# Mutating a minibinder against a bacterial ACT domain-containing protein

Target, a bacterial ACT domain-containing protein: MHKLVLSVLGKDRPGIVAKVSATLAALGCNIEDCSQTILQTEFAAIFIISNREARPLGEVERSLREELAESGLTARIKPMEENGGNSTTETFLPFVVTTKGPDRLGMIAALSGAMAELCCNINNFRAIVRSGQKREEMITIFEISLPGTVELKTLKERLETVARSFALEVSVQHSAIFEATNKI

Starting binder: SERLKKKIRKKQKKLYKLVEEYEEDFTKEELDKFNEIYDSGDASEDALFDLRFIVRKVLGNVLN

Here is the predicted structure of the unmutated complex.
Amino acid sequence: MHKLVLSVLGKDRPGIVAKVSATLAALGCNIEDCSQTILQTEFAAIFIISNREARPLGEVERSLREELAESGLTARIKPMEENGGNSTTETFLPFVVTTKGPDRLGMIAALSGAMAELCCNINNFRAIVRSGQKREEMITIFEISLPGTVELKTLKERLETVARSFALEVSVQHSAIFEATNKI
Amino acid sequence: SERLKKKIRKKQKKLYKLVEEYEEDFTKEELDKFNEIYDSGDASEDALFDLRFIVRKVLGNVLN
Repeated sequence: MHKLVLSVLGKDRPGIVAKVSATLAALGCNIEDCSQTILQTEFAAIFIISNREARPLGEVERSLREELAESGLTARIKPMEENGGNSTTETFLPFVVTTKGPDRLGMIAALSGAMAELCCNINNFRAIVRSGQKREEMITIFEISLPGTVELKTLKERLETVARSFALEVSVQHSAIFEATNKI
Repeated sequence: SERLKKKIRKKQKKLYKLVEEYEEDFTKEELDKFNEIYDSGDASEDALFDLRFIVRKVLGNVLN
């Protein structure tokens, strides 16, 4: 059974998932997994689907595009690739990186680039602008996995260097500390 | 809204107790910044975040 990946993008409206799922069912496809989000007025979702009736990919994509276009939605489909296994025995430690300061072009690329150079995985990322305050401020929160072979001091120093160049404050703490201070 | 402010202030008081527990690990500047926000009585989400940011940075250096 071959799995397909479907992406859906467009203006958020009631009933998008219902329409996508009904169209897929009519094509003999089953939704096995889904992740969706709404950012401001925009809907985006990724679906993992199984092509249980083995319809040609082009037919499935065409039907989805036609049906969703009436709602102003873009759909794209591809086969799911099975060979993405990075088998590793490395130990990873969970940390949270938070920054606070002006919203400047390139700051997220610089921060995420520094983390990538140290082989960190970014498991979740949020960016929040605090509006209505006397000064506009960007807050970023990265949930990351640090390889056990990389010293926390090295990560902190690299991020502090980036932060200085963008006039940001940066904080790095173990996820347990982050969670504990959220819950008290 | 009054209920939310009370919940936020309760969380801020718990952060204050953590600051007292680890007071020697905070710089004077960090303590002054924390107390300025805390003593203002600002029970907004933004104030809570700012207090947490100060505490997390210090605790990250001590407990990591």

The structures and binding effects described here are computed predictions, not laboratory measurements.

## 1. What do K11E, L18F and F53K in the binder do to complex formation?

Complex formation is predicted to be strongly disfavoured, so the starting design stays the running best. Originally, binder K11 and L18 in helix 1 rest on target I184, while F53 in helix 3 lies against target T98, K100, E169, V170 and S171. The variant cannot be placed reliably. Trading a flat ring for a positive charge beside target K100 is a plausible cause, though the other mutations may contribute.

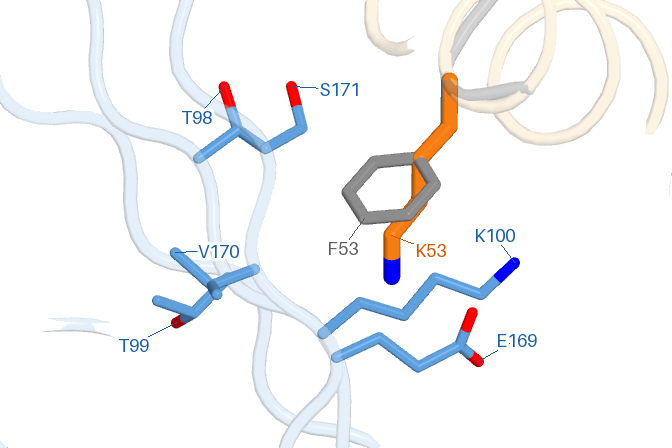
F53K overlaid on the earlier pose near target T98, K100 and S171, with the old side chain gray, the new one orange and target residues blue. Only one of the repeated predictions is pictured each time, with dashes for its possible hydrogen bonds; the text goes by what most predictions agree on, which may be fewer bonds.

## 2. Is it correct that the K7R, N64D variant outperforms the running best?

Correct; it is predicted to bind better, and both mutations carry forward. Position 7 has no steady target contact either way. At the binder's C-terminus, D64 keeps asparagine's packing on target L152 and Q173 and its hydrogen bond to the H174 backbone, and now packs against H174 too. Binder K57 gains a salt bridge to target E160 and a hydrogen bond to the V170 backbone, while binder L59 meets target I177. The end of helix 3 seems better seated, though neither mutation is tested alone.

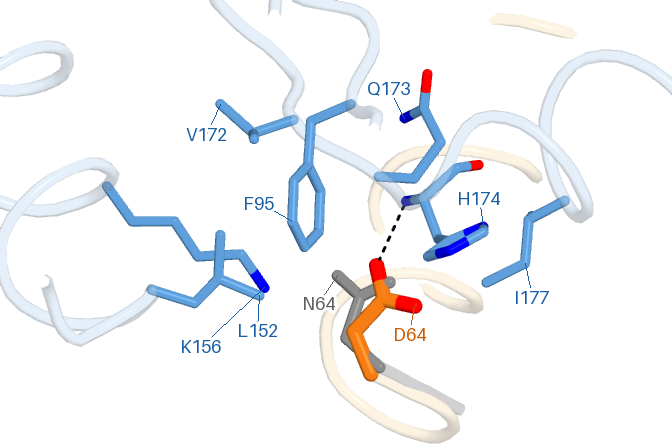
N64D beside target L152, Q173 and H174.

## 3. Would K33R and L63Q make the binder better?

Probably not; predicted binding looks far worse. In helix 2, R33 keeps lysine's salt bridge to target E169 but brings its positive charge near target K100. In helix 3, polar Q63 gives up leucine's hydrophobic contact with target I177, and neighbouring D64 loses its hold on target L152, Q173 and the H174 backbone. Repulsion, a loosened C-terminus or both could be responsible.

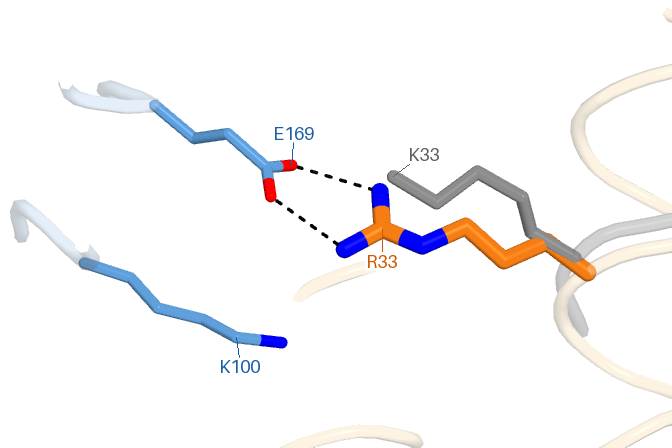
K33R beside target K100 and E169.

## 4. How do K57R and D64M change binding?

They erode predicted binding severely. R57 keeps the charge but only grazes target Q173, losing lysine's links to E160, V170 and S171. M64 leaves aspartate's site at target L152, Q173 and H174 for I177. Binder L59 loses target I177, and binder G60 and N61 lose their hydrogen bonds to target K156. One new hydrophobic contact apparently cannot replace this largely polar network.

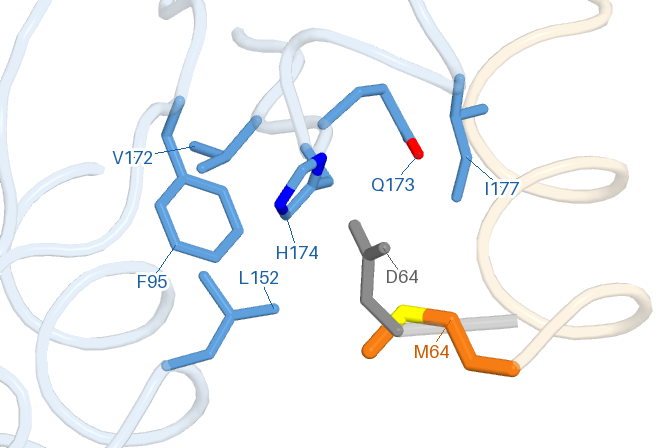
D64M near target L152, Q173, H174 and I177.

## 5. Is binding stronger or weaker with K11Q, R56Q and D64N?

Weaker, by prediction. Q11 only brushes target I184. In helix 3, Q56 hydrogen-bonds to target Q173, T181 and N182, but lacks arginine's packing and hydrogen bond with F178, perhaps because it is shorter. N64 adds a hydrogen bond to the target's V172 backbone but stops packing on H174. The salt bridge from binder K33 to target E169 also goes.

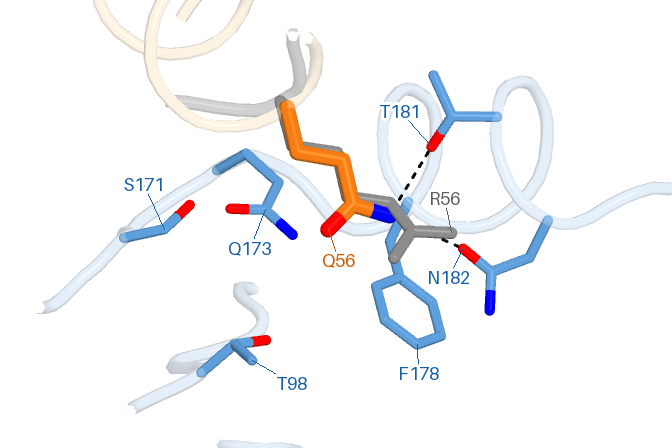
R56Q among target Q173, F178, T181 and N182.

## 6. Does binding drop with L18I, F53Q and R56E?

Yes, it is predicted to drop sharply, leaving no dependable pose. Binder L18 has only marginal contact with target I184 to lose. The likelier causes are removing the F53 ring from the target's strands and putting a shorter, negative side chain where R56 reaches target F178 and T181.

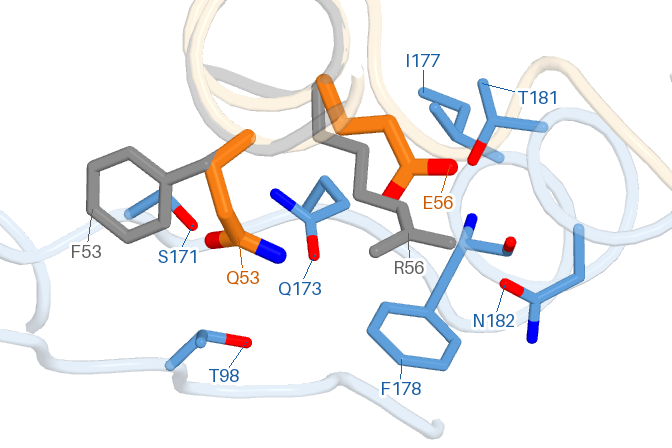
R56E and F53Q overlaid on the earlier pose near target T98, S171, F178 and T181.

## 7. What do R3H, V19A and R52K do to complex formation?

Complex formation is predicted to be favoured, and all three mutations join the running best. Positions 3 and 19 in helix 1 make no steady target contact before or after. In helix 3, K52 keeps arginine's hydrogen bond to the target's T181 backbone but loses its contacts with N182. The contacts do not explain this gain, and no single mutation can be credited.

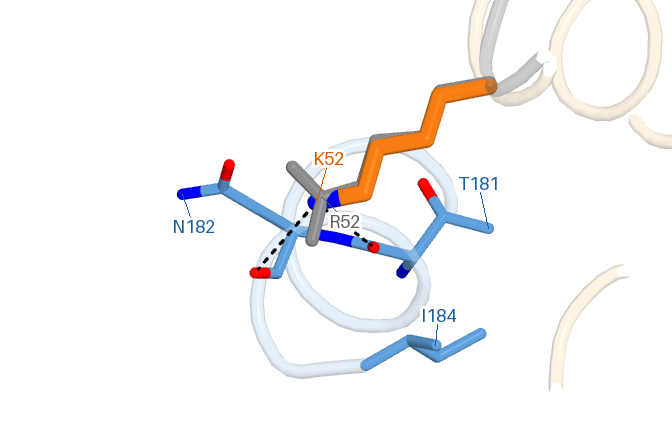
R52K near target T181, N182 and I184.

## 8. Is it correct that the L18Y, D50S, G60A variant outperforms the running best?

Incorrect; it is predicted to underperform badly. Y18 packs more fully on target I184, but neutral S50 swaps aspartate's salt bridges to target K100 and R130 for a hydrogen bond to K100. A60 touches target Q173 and loses the hydrogen bond from glycine's backbone to target K156. Binder K14 and F53 also lose packing on target I184 and K100, respectively. The lost polar links probably outweigh the added packing.

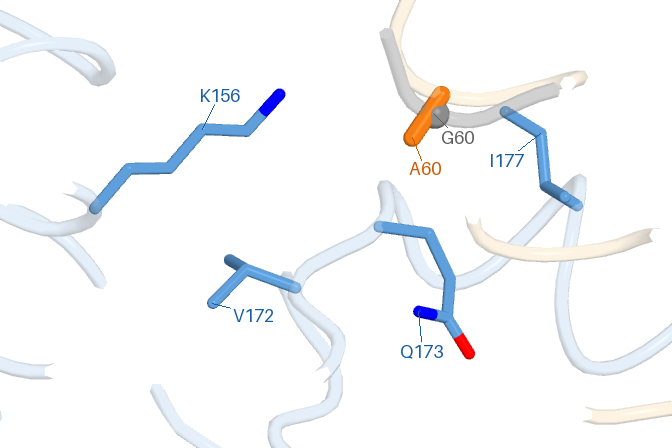
G60A near target K156 and Q173.

## 9. Would K52I, F53M and G60D make the binder better?

Probably not; the prediction is far worse, with no trustworthy placement. Isoleucine's side chain cannot hydrogen-bond to the target's T181 backbone, methionine lacks the flat face of F53, and aspartate adds bulk where glycine approaches target K156. Any of these could unseat helix 3.

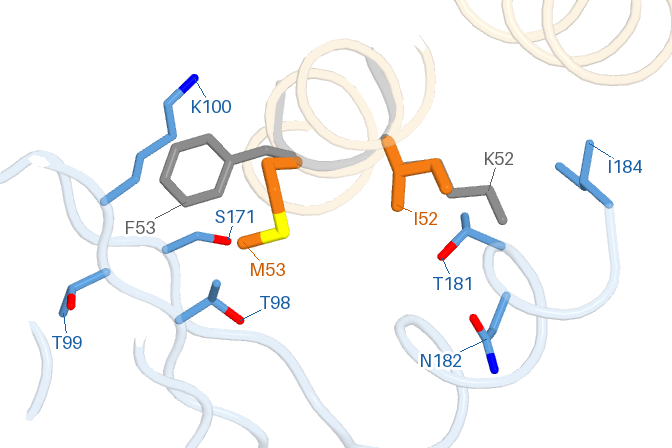
F53M and K52I overlaid on the earlier pose near target T98, K100, S171 and T181.

## 10. How do D25Y and D64N change binding?

They erode predicted binding. Position 25 in helix 1 makes no steady target contact with either residue. N64 gains contacts with target F95 and the V172 backbone but stops packing on H174. Meanwhile the backbones of binder R56 and G60 lose hydrogen bonds to target Q173 and K156, and binder K57 loses target E160. Aspartate may seat this region better, although an indirect effect of D25Y remains possible.

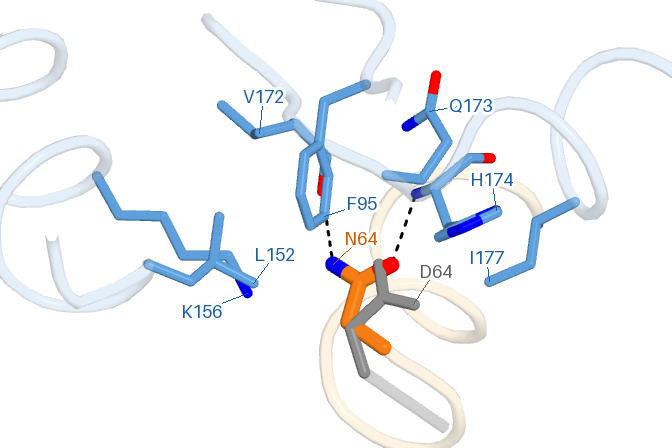
D64N near target F95, L152, V172 and H174.

## 11. Is binding stronger or weaker with E29D, R56Q and D64N?

Weaker, according to the model. Position 29 in helix 2 has no steady target contact either way. Q56 keeps target F178 and T181 and gains N182, but loses Q173. N64 again trades packing on target H174 for a hydrogen bond to the V172 backbone. Binder K52, K57 and G60 lose links to target T181, E160 and K156, respectively. These recurring losses strengthen the case for D64 without isolating it.

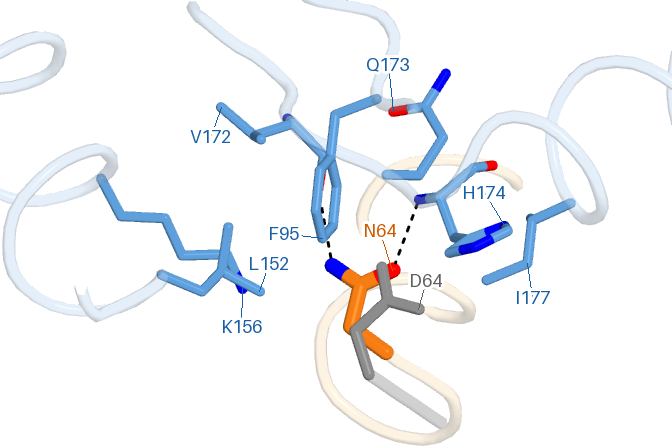
D64N beside target V172, Q173 and H174.

## 12. Does binding drop with D46Q and F53T?

Yes, predicted binding drops steeply, and no reliable pose emerges. Glutamine removes the charge that binder D46, in helix 3, pairs with target R130. Threonine is probably too small to cover the strand surface under F53, and it favours helices less.

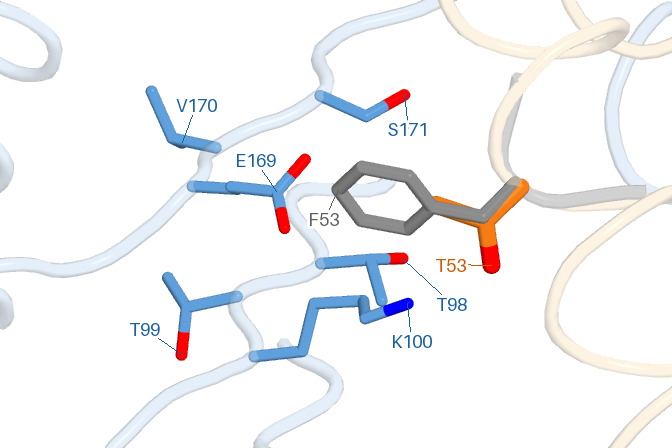
F53T overlaid on the earlier pose near target T98, K100, V170 and S171.

## 13. What do K11F, K14Y and F53I do to complex formation?

Complex formation is predicted to be strongly disfavoured, with the binder's position left uncertain. Bulky rings replace flexible lysines that lie against target I184, and might crowd it. Isoleucine keeps position 53 hydrophobic, but its branched shape may fit the target's strands poorly.

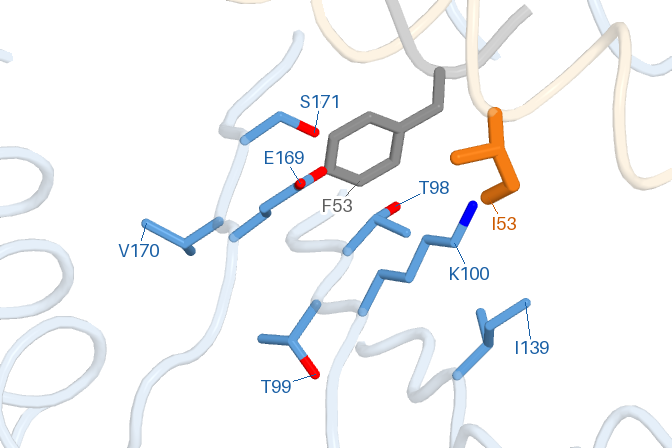
F53I near target T98, K100, I139 and S171.

## 14. Is it correct that the K14I, F53L variant outperforms the running best?

Incorrect; its predicted binding is far poorer, again without a credible pose. K14I changes a contact with target I184, so it may share the blame. Still, leucine is hydrophobic and suits helices, which suggests that the target surface around T98 and K100 needs the size and flatness of F53.

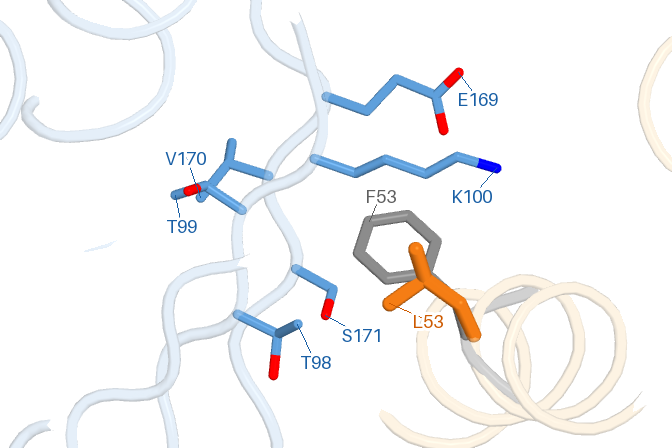
F53L near target T98, K100, V170 and S171.

## 15. Would F49I, D50N and R56H make the binder better?

Probably not; it looks much worse in the model, which cannot settle on a placement. All three change contacts from helix 3. I49 removes the ring that rests on target I139, N50 removes the charge paired with target K100 and R130, and H56 lacks arginine's reach toward target F178 and T181. Their effects cannot be separated.

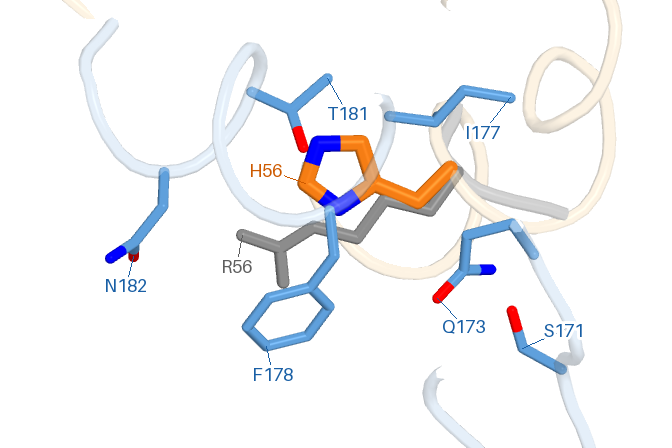
R56H overlaid on the earlier pose near target Q173, F178 and T181.

## 16. How do D46A and D50E change binding?

They erode predicted binding heavily. A46 loses aspartate's salt bridge and hydrogen bond to target R130, keeping only a glancing contact. E50 retains the salt bridges to target K100 and R130, adds packing on K100, and remains near the like-charged E137. Binder K52 loses target T181. Losing D46 is the more visible explanation, but glutamate's extra length may also matter.

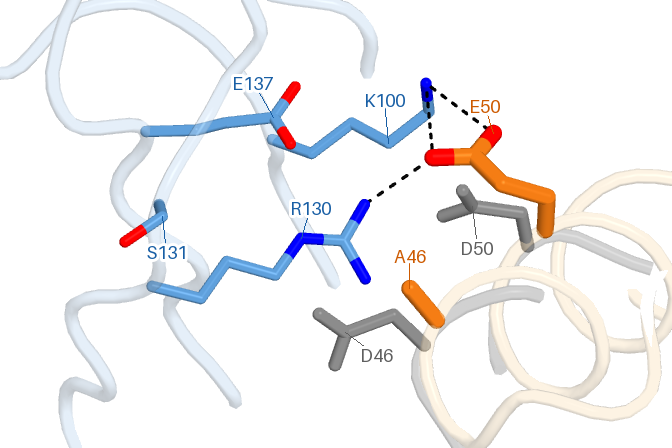
D50E and D46A near target K100, R130 and E137.

## 17. Is binding stronger or weaker with D50E and R56S?

Much weaker, by prediction, and the pose is unresolved. Serine is probably too short to reproduce the packing of R56 on target Q173, F178 and T181. E50 preserves the charge facing target K100 and R130, but both variants carrying it fare badly, so it cannot be assumed harmless.

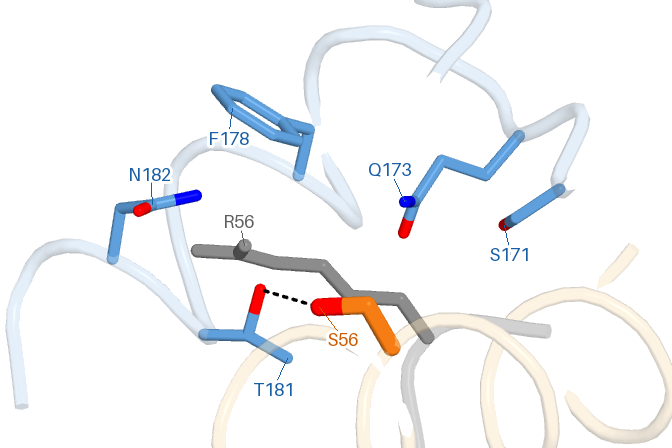
R56S overlaid on the earlier pose near target Q173, F178 and T181.

## What does this target want from a binder?

The best design overall is variant 7, which carries R3H, K7R, V19A, R52K and N64D. It is predicted to bind far better than the starting design, with a confidently modelled interface.

Final binder: SEHLKKRIRKKQKKLYKLAEEYEEDFTKEELDKFNEIYDSGDASEDALFDLKFIVRKVLGNVLD

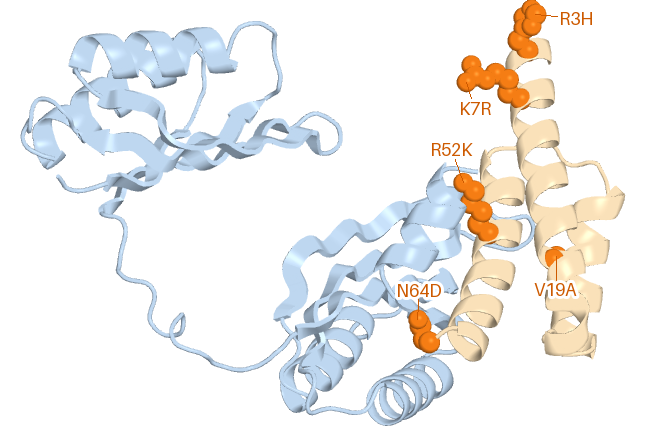
The whole final complex, with the target pale blue, the binder pale orange and side chains that differ from the start as orange spheres.

The predictions favour an interface carried by binder helix 3, although every lesson comes from combined mutations. Near its start, they favour short acidic residues, D46 and D50, facing the target's basic R130 and K100, with F49 resting on target I139. In the middle, they favour the F53 ring against the target's strands and the long R56 across target Q173, F178 and T181, with K52 bonding to the T181 backbone.

Toward the C-terminus, they favour K57 paired with target E160, a small G60 and polar N61 at target K156, hydrophobic L59 and L63 on target I177, and D64 beside target H174. From helix 1, K11, K14 and L15 cover target I184.

The predictions argue most consistently against replacing F53, even with another hydrophobic residue, and against shortening R56. They also disfavour neutralising D46 or D50, lengthening D50, enlarging G60, making L63 polar and replacing D64 with asparagine or methionine. Keeping a charge or adding a contact is no guarantee of better predicted binding when neighbouring contacts are lost.